# Editing an antibody Fv against a DUF1543 protein

The target is a DUF1543 domain-containing protein from an Actinomycetes bacterium: MSKLYAVLLGGSGGPGRLSEDHETVFVVADTEKSARQQARAKWSGHGKGHVDALECLDVIDGHRVMLEGGAAPSQGVFISYNDEPFDEGND

The starting Fv, numbered sequentially along each chain: VH: EVQLVESGGGVVQPGGSLRLSCVASGFTFSDYSMNWVRQAPGKGLEWVAFVSFDGILKYYAESVRGRFTISRDDSKNTVFLQMDSLRPEDTAIYYCAKEYDSDDPFRTDDVLDHWGQGTLVTVSS VL: QSALTQPASVSGSPGQSITISCTGTTSPGRSFDPVSWYQQHPGKAPKAIIFDDDKLFSGISNRFSGSKFGNTASLTISGLQAEDEADYYCAAPASKFIQLFGGGTKVTVL

Predicted starting complex, target first:
């Protein structure tokens, strides 16, 4: 059964940066393994992203999350924290 | 013992098509992502295509995007490479390779731990 | 995006140690992208020897060792033997699931 996952990704901040970048992405997957791999496909930073944390969003504030198929917007939801004006692809 | 056996190579004219197959044994095929890597005569290795273990994700080298299609059929333990609009520069030995699956979720290892013997594709004008 | 740069050739005498470099342009000073190494004898398929920067595959001689510092990975062959004469390739992920191979290094045993 497909479930909604929130996945925190980390990875390279690009040339000349010592600090790691982070992104939160959302995926629908049947398993945690598939969720991790699909989330890594959404990494927008340098190189290969890795999974820092993963949470299945089954019940939120006493409400069960239900999934229904539909057309997605042209771009998804991005959450990024960055102090450097030269960060790649996070906005 | 892990084995990967490629087939389907041959000689074709520019603009022609070929379908490569790679039959896998000795491991649970559906647990592993698969890759094609090619090597032109006297040249180095060039990654060509990737298909994820669940078949959802597919990636291609820019040099083949739009012309090649990777697919898998887990009921036959087989990965395929459909090659259309072939060019002389596609001439190479094509290897099928299995990804090593690490248990460490924070260091996803893309190393290709087992390779087939390859199948030769010659695109001759 | 980036290329992995290897020397075209390296040579050594039997019993010596040699080192093959592999330099990328990702994450100077730190790298989250693991490097792997492959050995290829003439007419044969490549064989994986090192993964995750410095880990040997089962059945690979401990004369092979890997390391990485900054954006440069290194493969060292100690106690060089005639059968080590082969081509060696480094590899690393580029973007998402896209792989890059270095140009390869021909090792000659003198």
């Amino acid at each position: 059964m497909s479930k909604l996952y929130a996945v925190l990704l980390g990875g390279s901040g690009g040339p000349g940066r010592l600090s790691e970048d982070h992104e939160t992405v959302f995926v629908v997957a049947d398993t945690e393994k598939s969720a991790r791999q699909q989330a890594r496909a959404k990494w927008s930073g340098h190189g290969k992203g890795h999974v820092d944390a993963l949470e299945c969003l089954d019940v939120i504030d006493g409400h069960r999350v239900m999934l229904e198929g539909g057309a997605a917007p042209s771009q998804g939801v991005f959450i990024s924290y960055n102090d450097e004006p030269f960060d790649e692809g996070n906005d | 013992e892990v084995q990967l056996v490629e087939s389907g190579g041959g000689v074709v004219q520019p603009g022609g098509s070929l379908r490569l197959s790679c039959v896998a044994s000795g491991f649970t095929f559906s647990d592993y992502s698969m890759n094609w890597v090619r090597q032109a005569p006297g040249k180095g290795l060039e990654w060509v295509a990737f298909v994820s273990f669940d078949g959802i994700l597919k990636y291609y080298a820019e040099s083949v995007r739009g012309r090649f299609t990777i697919s898998r059929d887990d009921s036959k333990n087989t990965v395929f490479l459909q090659m259309d609009s072939l060019r002389p520069e596609d001439t190479a030995i094509y290897y099928c390779a299995k990804e090593y699956d690490s248990d460490d979720p924070f260091r996803t290892d893309d190393v290709l731990d087992h390779w087939g013997q390859g199948t030769l594709v010659t695109v001759s004008s | 995006q980036s290329a992995l740069t290897q020397p075209a050739s390296v040579s050594g005498s039997p019993g010596q140690s040699i080192t093959i470099s592999c330099t990328g342009t990702t994450s100077p000073g730190r790298s989250f992208d693991p490097v792997s190494w492959y050995q290829q004898h003439p007419g044969k398929a490549p064989k994986a020897i090192i993964f995750d920067d410095d880990k040997l595959f089962s059945g690979i001689s401990n004369r092979f060792s890997g390391s990485k510092f900054g954006n440069t990975a290194s493969l060292t062959i100690s106690g060089l033997q005639a059968e080590d004469e082969a081509d060696y390739y480094c590899a690393a992920p580029a973007s998402k699931f896209i792989q890059l191979f270095g140009g390869g290094t021909k090792v000659t045993v003198l």

All structures and binding effects here are computed, and only experiments could confirm them.

## Candidate 1

Problem: Heavy F106 grazes target V51, and heavy T108 rests against target K48. What does heavy F106N/T108Y do?

Solution: The pair is predicted to be neutral, so the starting design remains the parent. N106 hydrogen-bonds to the target backbone at K48 and V51, while Y108 only brushes K48. Light S27 and D33 lose hydrogen bonds, perhaps cancelling the gain.

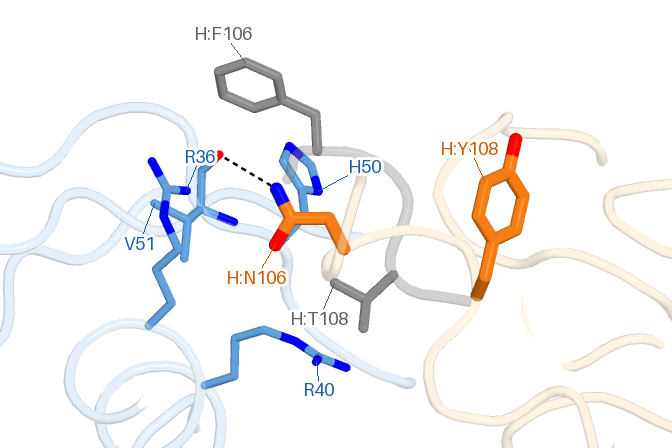
Heavy F106N/T108Y near target R36, R40, H50 and V51, with old side chains gray, new ones orange and target residues blue. Dashes in these pictures mark polar contacts in a single prediction; the description keeps to bonds found in a majority of the models.

## Candidate 2

Problem: What if heavy F106, at the edge of target V51, takes the single edit F106Y?

Solution: No real change is predicted, and the parent stays. Y106 meets target H50 and heavy P105 bonds to the V51 backbone, but contacts with target K48 and G11 fade, suggesting an even trade.

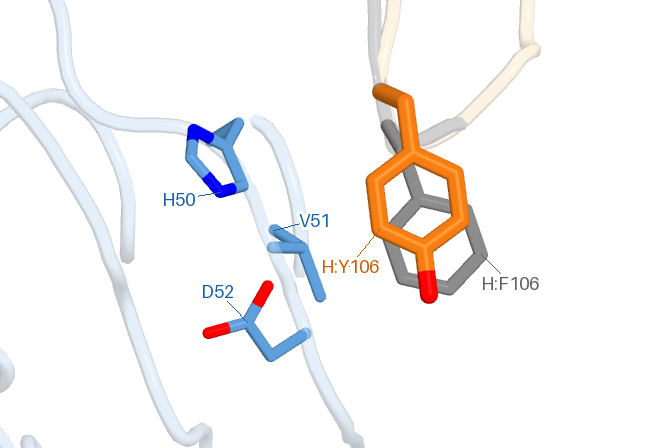
Heavy F106Y beside target H50, V51 and D52.

## Candidate 3

Problem: Heavy S33 hardly reaches target Q37, and heavy D101 has no lasting contact. How does heavy S33N/D101E fare?

Solution: It is predicted to be beneficial and becomes the parent. N33 hydrogen-bonds to target Q37, and E101 forms a salt bridge with target K33. Both side chains are longer, which probably helps them reach this helix, though their contributions cannot be separated.

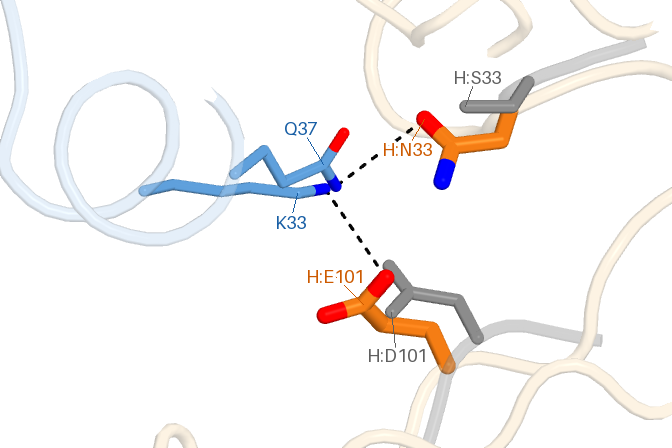
Heavy S33N/D101E with target K33 and Q37.

## Candidate 4

Problem: Heavy F50 skims target Q37, heavy I56 lies against target Q38, and heavy T108 contacts target R40 and K48. What follows from heavy F50Y/I56N/T108D?

Solution: The set is predicted to be deleterious and is dropped. Y50 hydrogen-bonds to Q37 and D108 pairs with R40, but N56 nearly loses Q38. The new polar contacts may not repay the lost packing and the cost of shedding water.

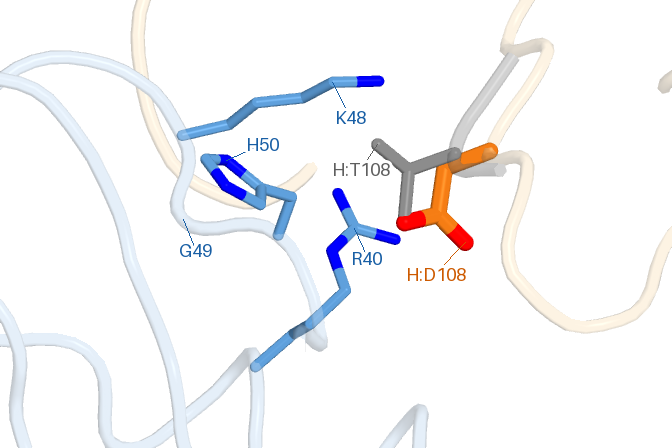
Heavy T108D with target R40, K48 and H50.

## Candidate 5

Problem: Heavy I56 leans on target Q38, while heavy Y59 just reaches target A41. What is the effect of heavy I56N/Y59I?

Solution: The predicted effect is deleterious, and the parent stands. The complex cannot be modelled reliably, so contacts offer no explanation. Both candidates with I56N fall behind, which casts suspicion on it without isolating it.

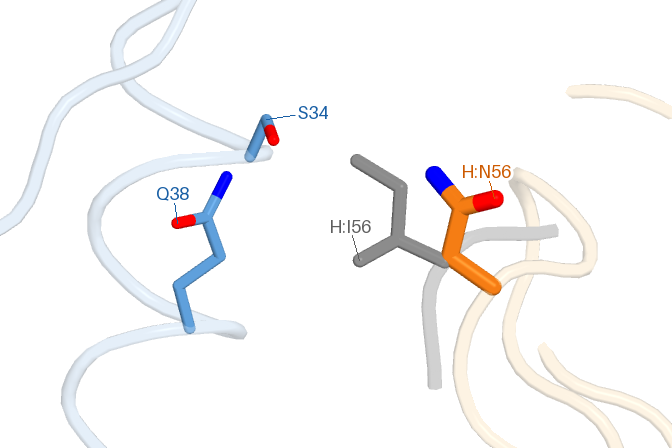
Heavy I56N near target S34 and Q38.

## Candidate 6

Problem: The backbone of heavy P105 hydrogen-bonds to target R36, and light D33 grazes target G47 and K48. What happens with heavy P105S and light D33S?

Solution: This pair is predicted to be deleterious and is set aside. No dependable binding arrangement emerges. Removing proline might loosen CDR-H3, but either edit could be responsible.

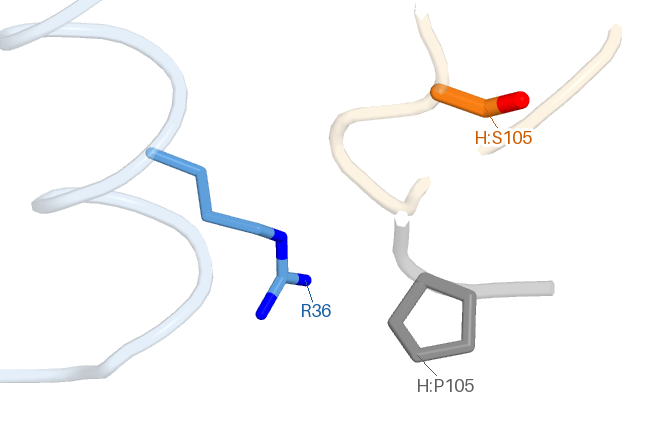
Heavy P105S near target R36, overlaid on the parent's pose.

## Candidate 7

Problem: Light P34 sits against target K48. How does light P34E change things?

Solution: The edit is predicted to be beneficial, giving a new parent. E34 forms a salt bridge with K48, and light D33 regains a hydrogen bond to that residue's backbone. Glutamate likely suits the site because it complements the lysine's charge, which proline cannot.

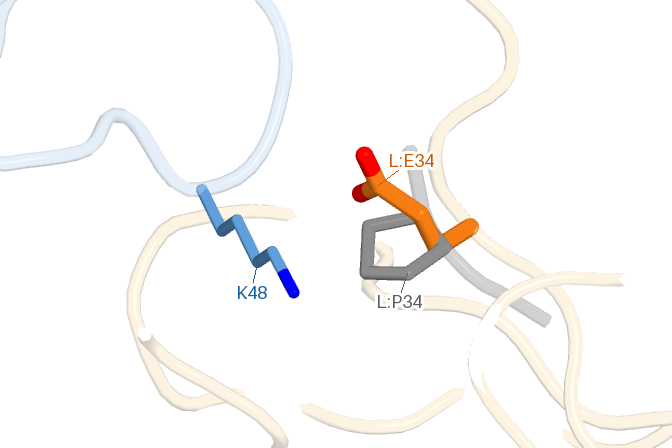
Light P34E beside target K48.

## Candidate 8

Problem: Heavy I56 contacts target Q38, whereas light G29 has no regular partner. What comes of heavy I56S with light G29Y?

Solution: The combination is predicted to be deleterious and is not kept. S56 hydrogen-bonds to Q38 and Y29 meets target P15, but light D33 loses its bond to target K48. A small polar residue may again be a poor substitute for isoleucine.

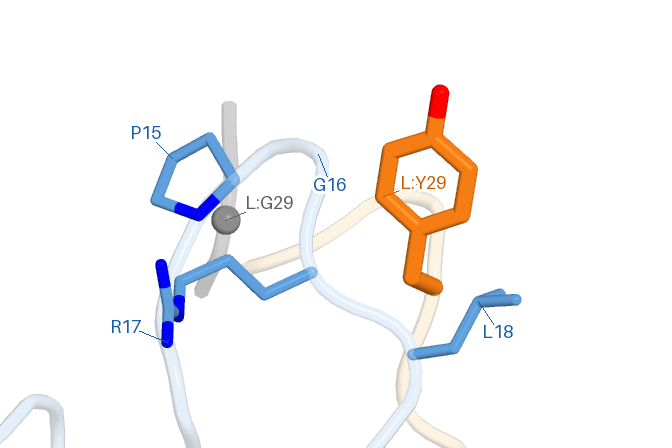
Light G29Y near the target's P15, G16, R17 and L18.

## Candidate 9

Problem: Heavy E101 pairs with target K33, and the heavy P105 backbone bonds to target R36. What does heavy E101Y/P105Q bring?

Solution: A deleterious effect is predicted, leaving the parent in place. Neither new residue holds a contact. Tyrosine cannot replace the charge pairing, and glutamine may let the loop shift.

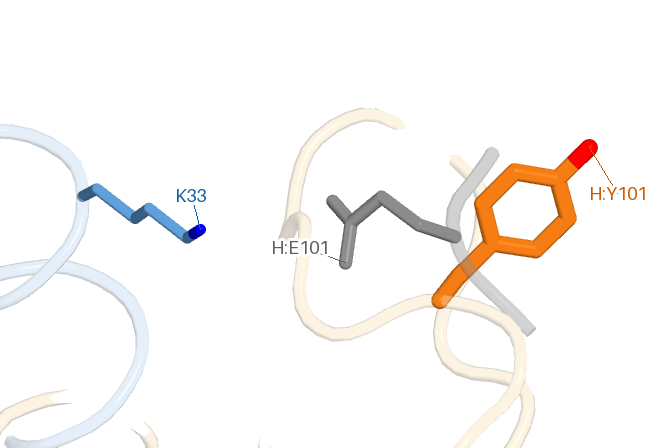
Heavy E101Y near target K33.

## Candidate 10

Problem: Heavy Y59 makes only slight contact with target A41. What does heavy Y59F do?

Solution: It is predicted to be neutral and is not adopted. F59 touches A41 just as lightly, suggesting that the hydroxyl contributes little.

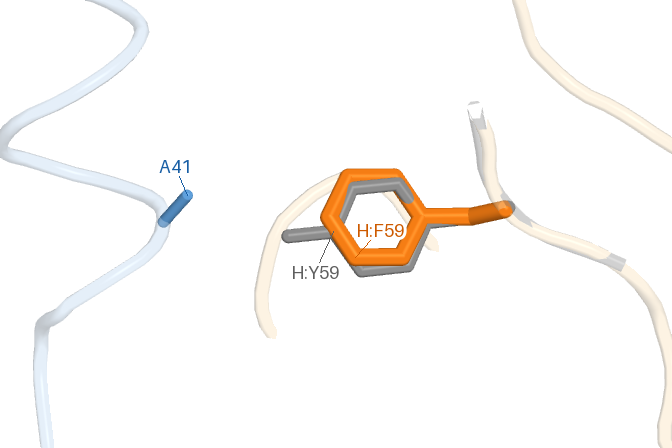
Heavy Y59F beside target A41.

## Candidate 11

Problem: Heavy N33 bonds to target Q37, heavy E101 pairs with target K33, and light G29 lacks a stable contact. How does heavy N33S/E101D with light G29F compare?

Solution: It is predicted to be deleterious, so the parent continues. S33 keeps the hydrogen bond, D101 loses the salt bridge, and F29 finds no partner. Glutamate's extra reach probably matters, although light D33 and K96 also lose contacts.

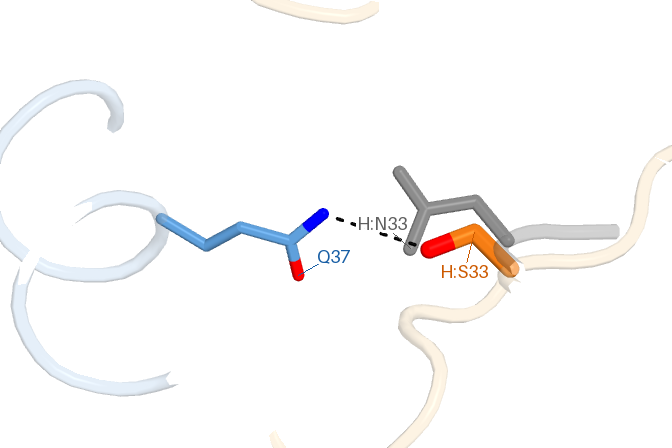
Heavy N33S beside target Q37.

## Candidate 12

Problem: Heavy F53 covers target K33, S34 and Q37, light P93 meets target K48, and light F97 lies along target Q37, R40 and A41. What about heavy F53W with light P93E/F97H?

Solution: These edits are predicted to be strongly deleterious and are discarded. The pose is too uncertain to interpret. Altering two rings that lie against the helix may spoil the fit, but no single edit can be blamed.

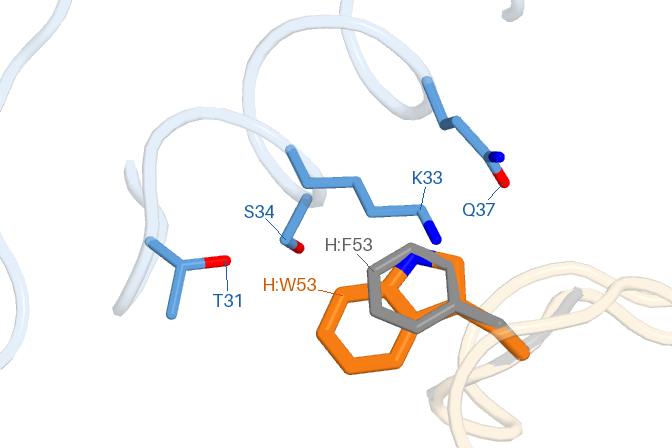
Heavy F53W near target K33, S34 and Q37, overlaid on the parent's pose.

## Candidate 13

Problem: Heavy F106 contacts target R36, V51, D52 and A53. At target K48, heavy D109 sits at the fringe and light P93 fits closely. What results from heavy F106Y/D109F with light P93V?

Solution: The trio is predicted to be beneficial and becomes the parent. Y106 retains V51, while F109 and V93 meet K48 much as their predecessors do. Heavy T108 gains a hydrogen bond and heavy D110 a salt bridge to target R40, so the benefit may be indirect. F106Y alone is neutral in candidate 2, and no edit here earns separate credit.

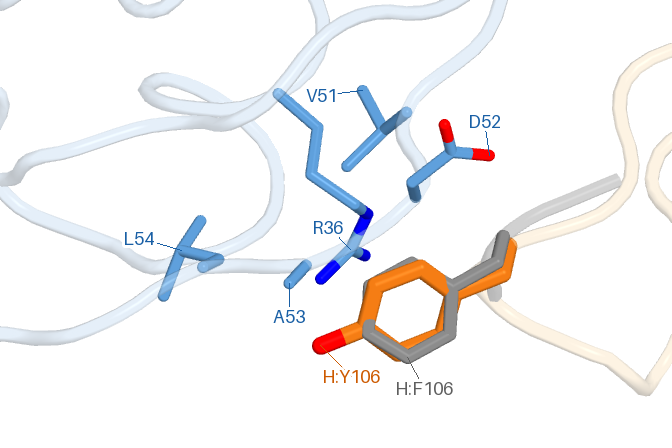
Heavy F106Y with target R36, V51, D52 and A53.

## Candidate 14

Problem: Heavy D110 pairs with target R40 and K48, light S31 has no persistent contact, and light S95 brushes target G47. What does heavy D110E with light S31A/S95Y do?

Solution: The prediction is neutral, and the parent is retained. E110 preserves the salt bridges, while A31 and Y95 add nothing evident. Either acid seems to serve at heavy 110.

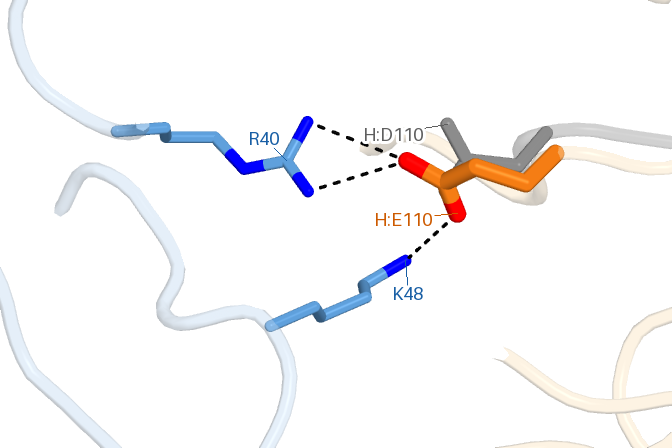
Heavy D110E with target R40 and K48.

## Candidate 15

Problem: Light D33 hydrogen-bonds to the backbone of target K48. How does light D33L fare?

Solution: This edit is predicted to be deleterious and is left behind. L33 merely skims target G47, and heavy T108 and light K96 lose hydrogen bonds to target R40. Leucine's side chain cannot hydrogen-bond, which likely makes it a poor match for exposed backbone.

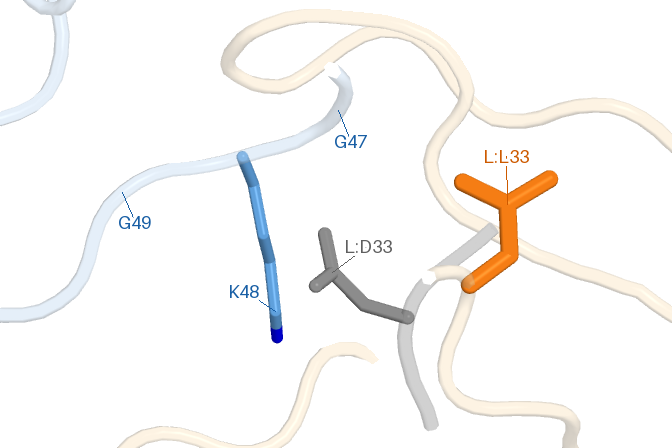
Light D33L near target G47, K48 and G49.

## Candidate 16

Problem: Heavy Y106 rests on target V51, light S31 has no steady partner, and light K96 hydrogen-bonds to target R40 and the backbone of A41 and W43. What follows from heavy Y106M with light S31K/K96V?

Solution: A strongly deleterious effect is predicted, and the parent holds. The binder shifts: M106 touches target V51 and A53, K31 stays free, and V96 meets target R40 and K48 without hydrogen bonds. Losing lysine's hold on the helix end is a plausible cause, though not an isolated one.

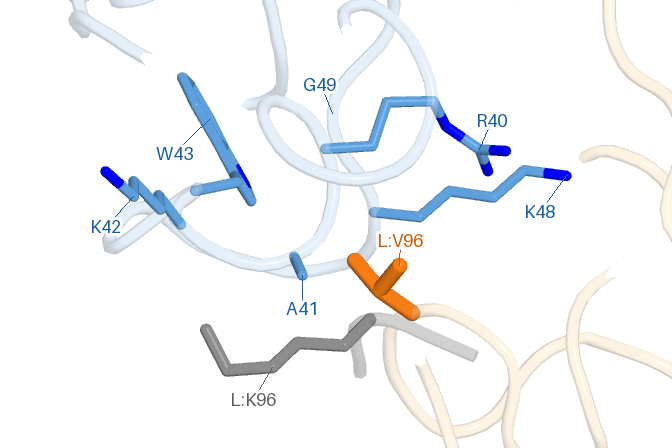
Light K96V near target R40, A41, W43 and K48.

## Candidate 17

Problem: Heavy Y59 grazes target A41, while light G29 and F32 have no stable contact in this parent. What does heavy Y59F with light G29L/F32R do?

Solution: The set is predicted to be beneficial and is carried forward. F59 settles against A41, and L29 remains free. R32 lies across target G10, G11 and H50 and forms salt bridges with target E20 and D52. Arginine's match to this acidic patch is the likeliest reason, though it is never tested alone.

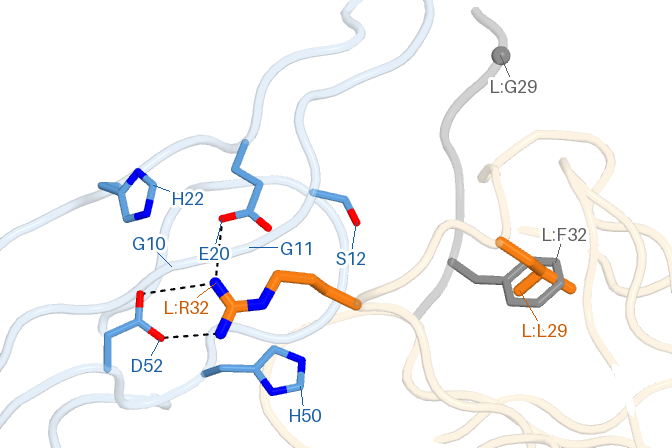
Light F32R/G29L with target G10, G11, E20, H50 and D52.

## The resulting design

Candidate 17 is the best overall, with a confidently modelled interface and a large predicted improvement over the start. It carries heavy S33N/Y59F/D101E/F106Y/D109F and light G29L/F32R/P34E/P93V.

Its sequence: VH: EVQLVESGGGVVQPGGSLRLSCVASGFTFSDYNMNWVRQAPGKGLEWVAFVSFDGILKFYAESVRGRFTISRDDSKNTVFLQMDSLRPEDTAIYYCAKEYESDDPYRTFDVLDHWGQGTLVTVSS VL: QSALTQPASVSGSPGQSITISCTGTTSPLRSRDEVSWYQQHPGKAPKAIIFDDDKLFSGISNRFSGSKFGNTASLTISGLQAEDEADYYCAAVASKFIQLFGGGTKVTVL

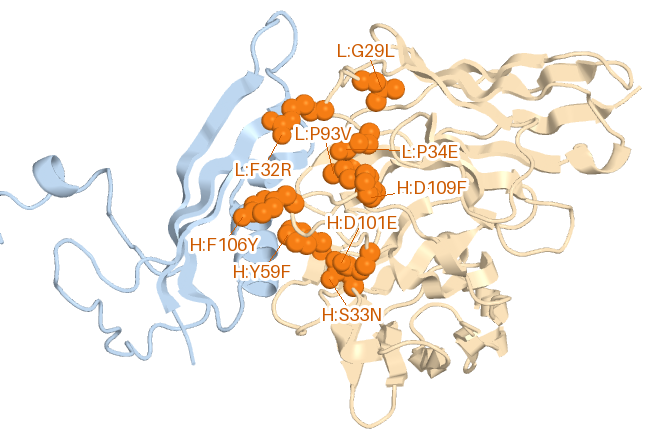
The final complex, with the target pale blue, the binder pale orange and side chains that differ from the start as orange spheres.

## What this target wants

The predictions favor complementary charges: glutamate at heavy 101 for target K33, glutamate at light 34 for target K48, either acid at heavy 110 for target R40 and K48, and arginine at light 32 for target E20 and D52. Of these, only light P34E shows a benefit on its own.

Along the target helix, they favor aromatic rings at heavy 53 and light 97 and branched hydrophobic residues at heavy 56 and 57. Heavy N33 and D54 and light D33 and K96 supply hydrogen bonds, while a ring at heavy 106 covers target V51.

The predictions argue against leucine at light 33. More tentatively, since these edits come in groups, they discourage small polar residues at heavy 56 and replacing heavy E101, heavy P105 or light K96.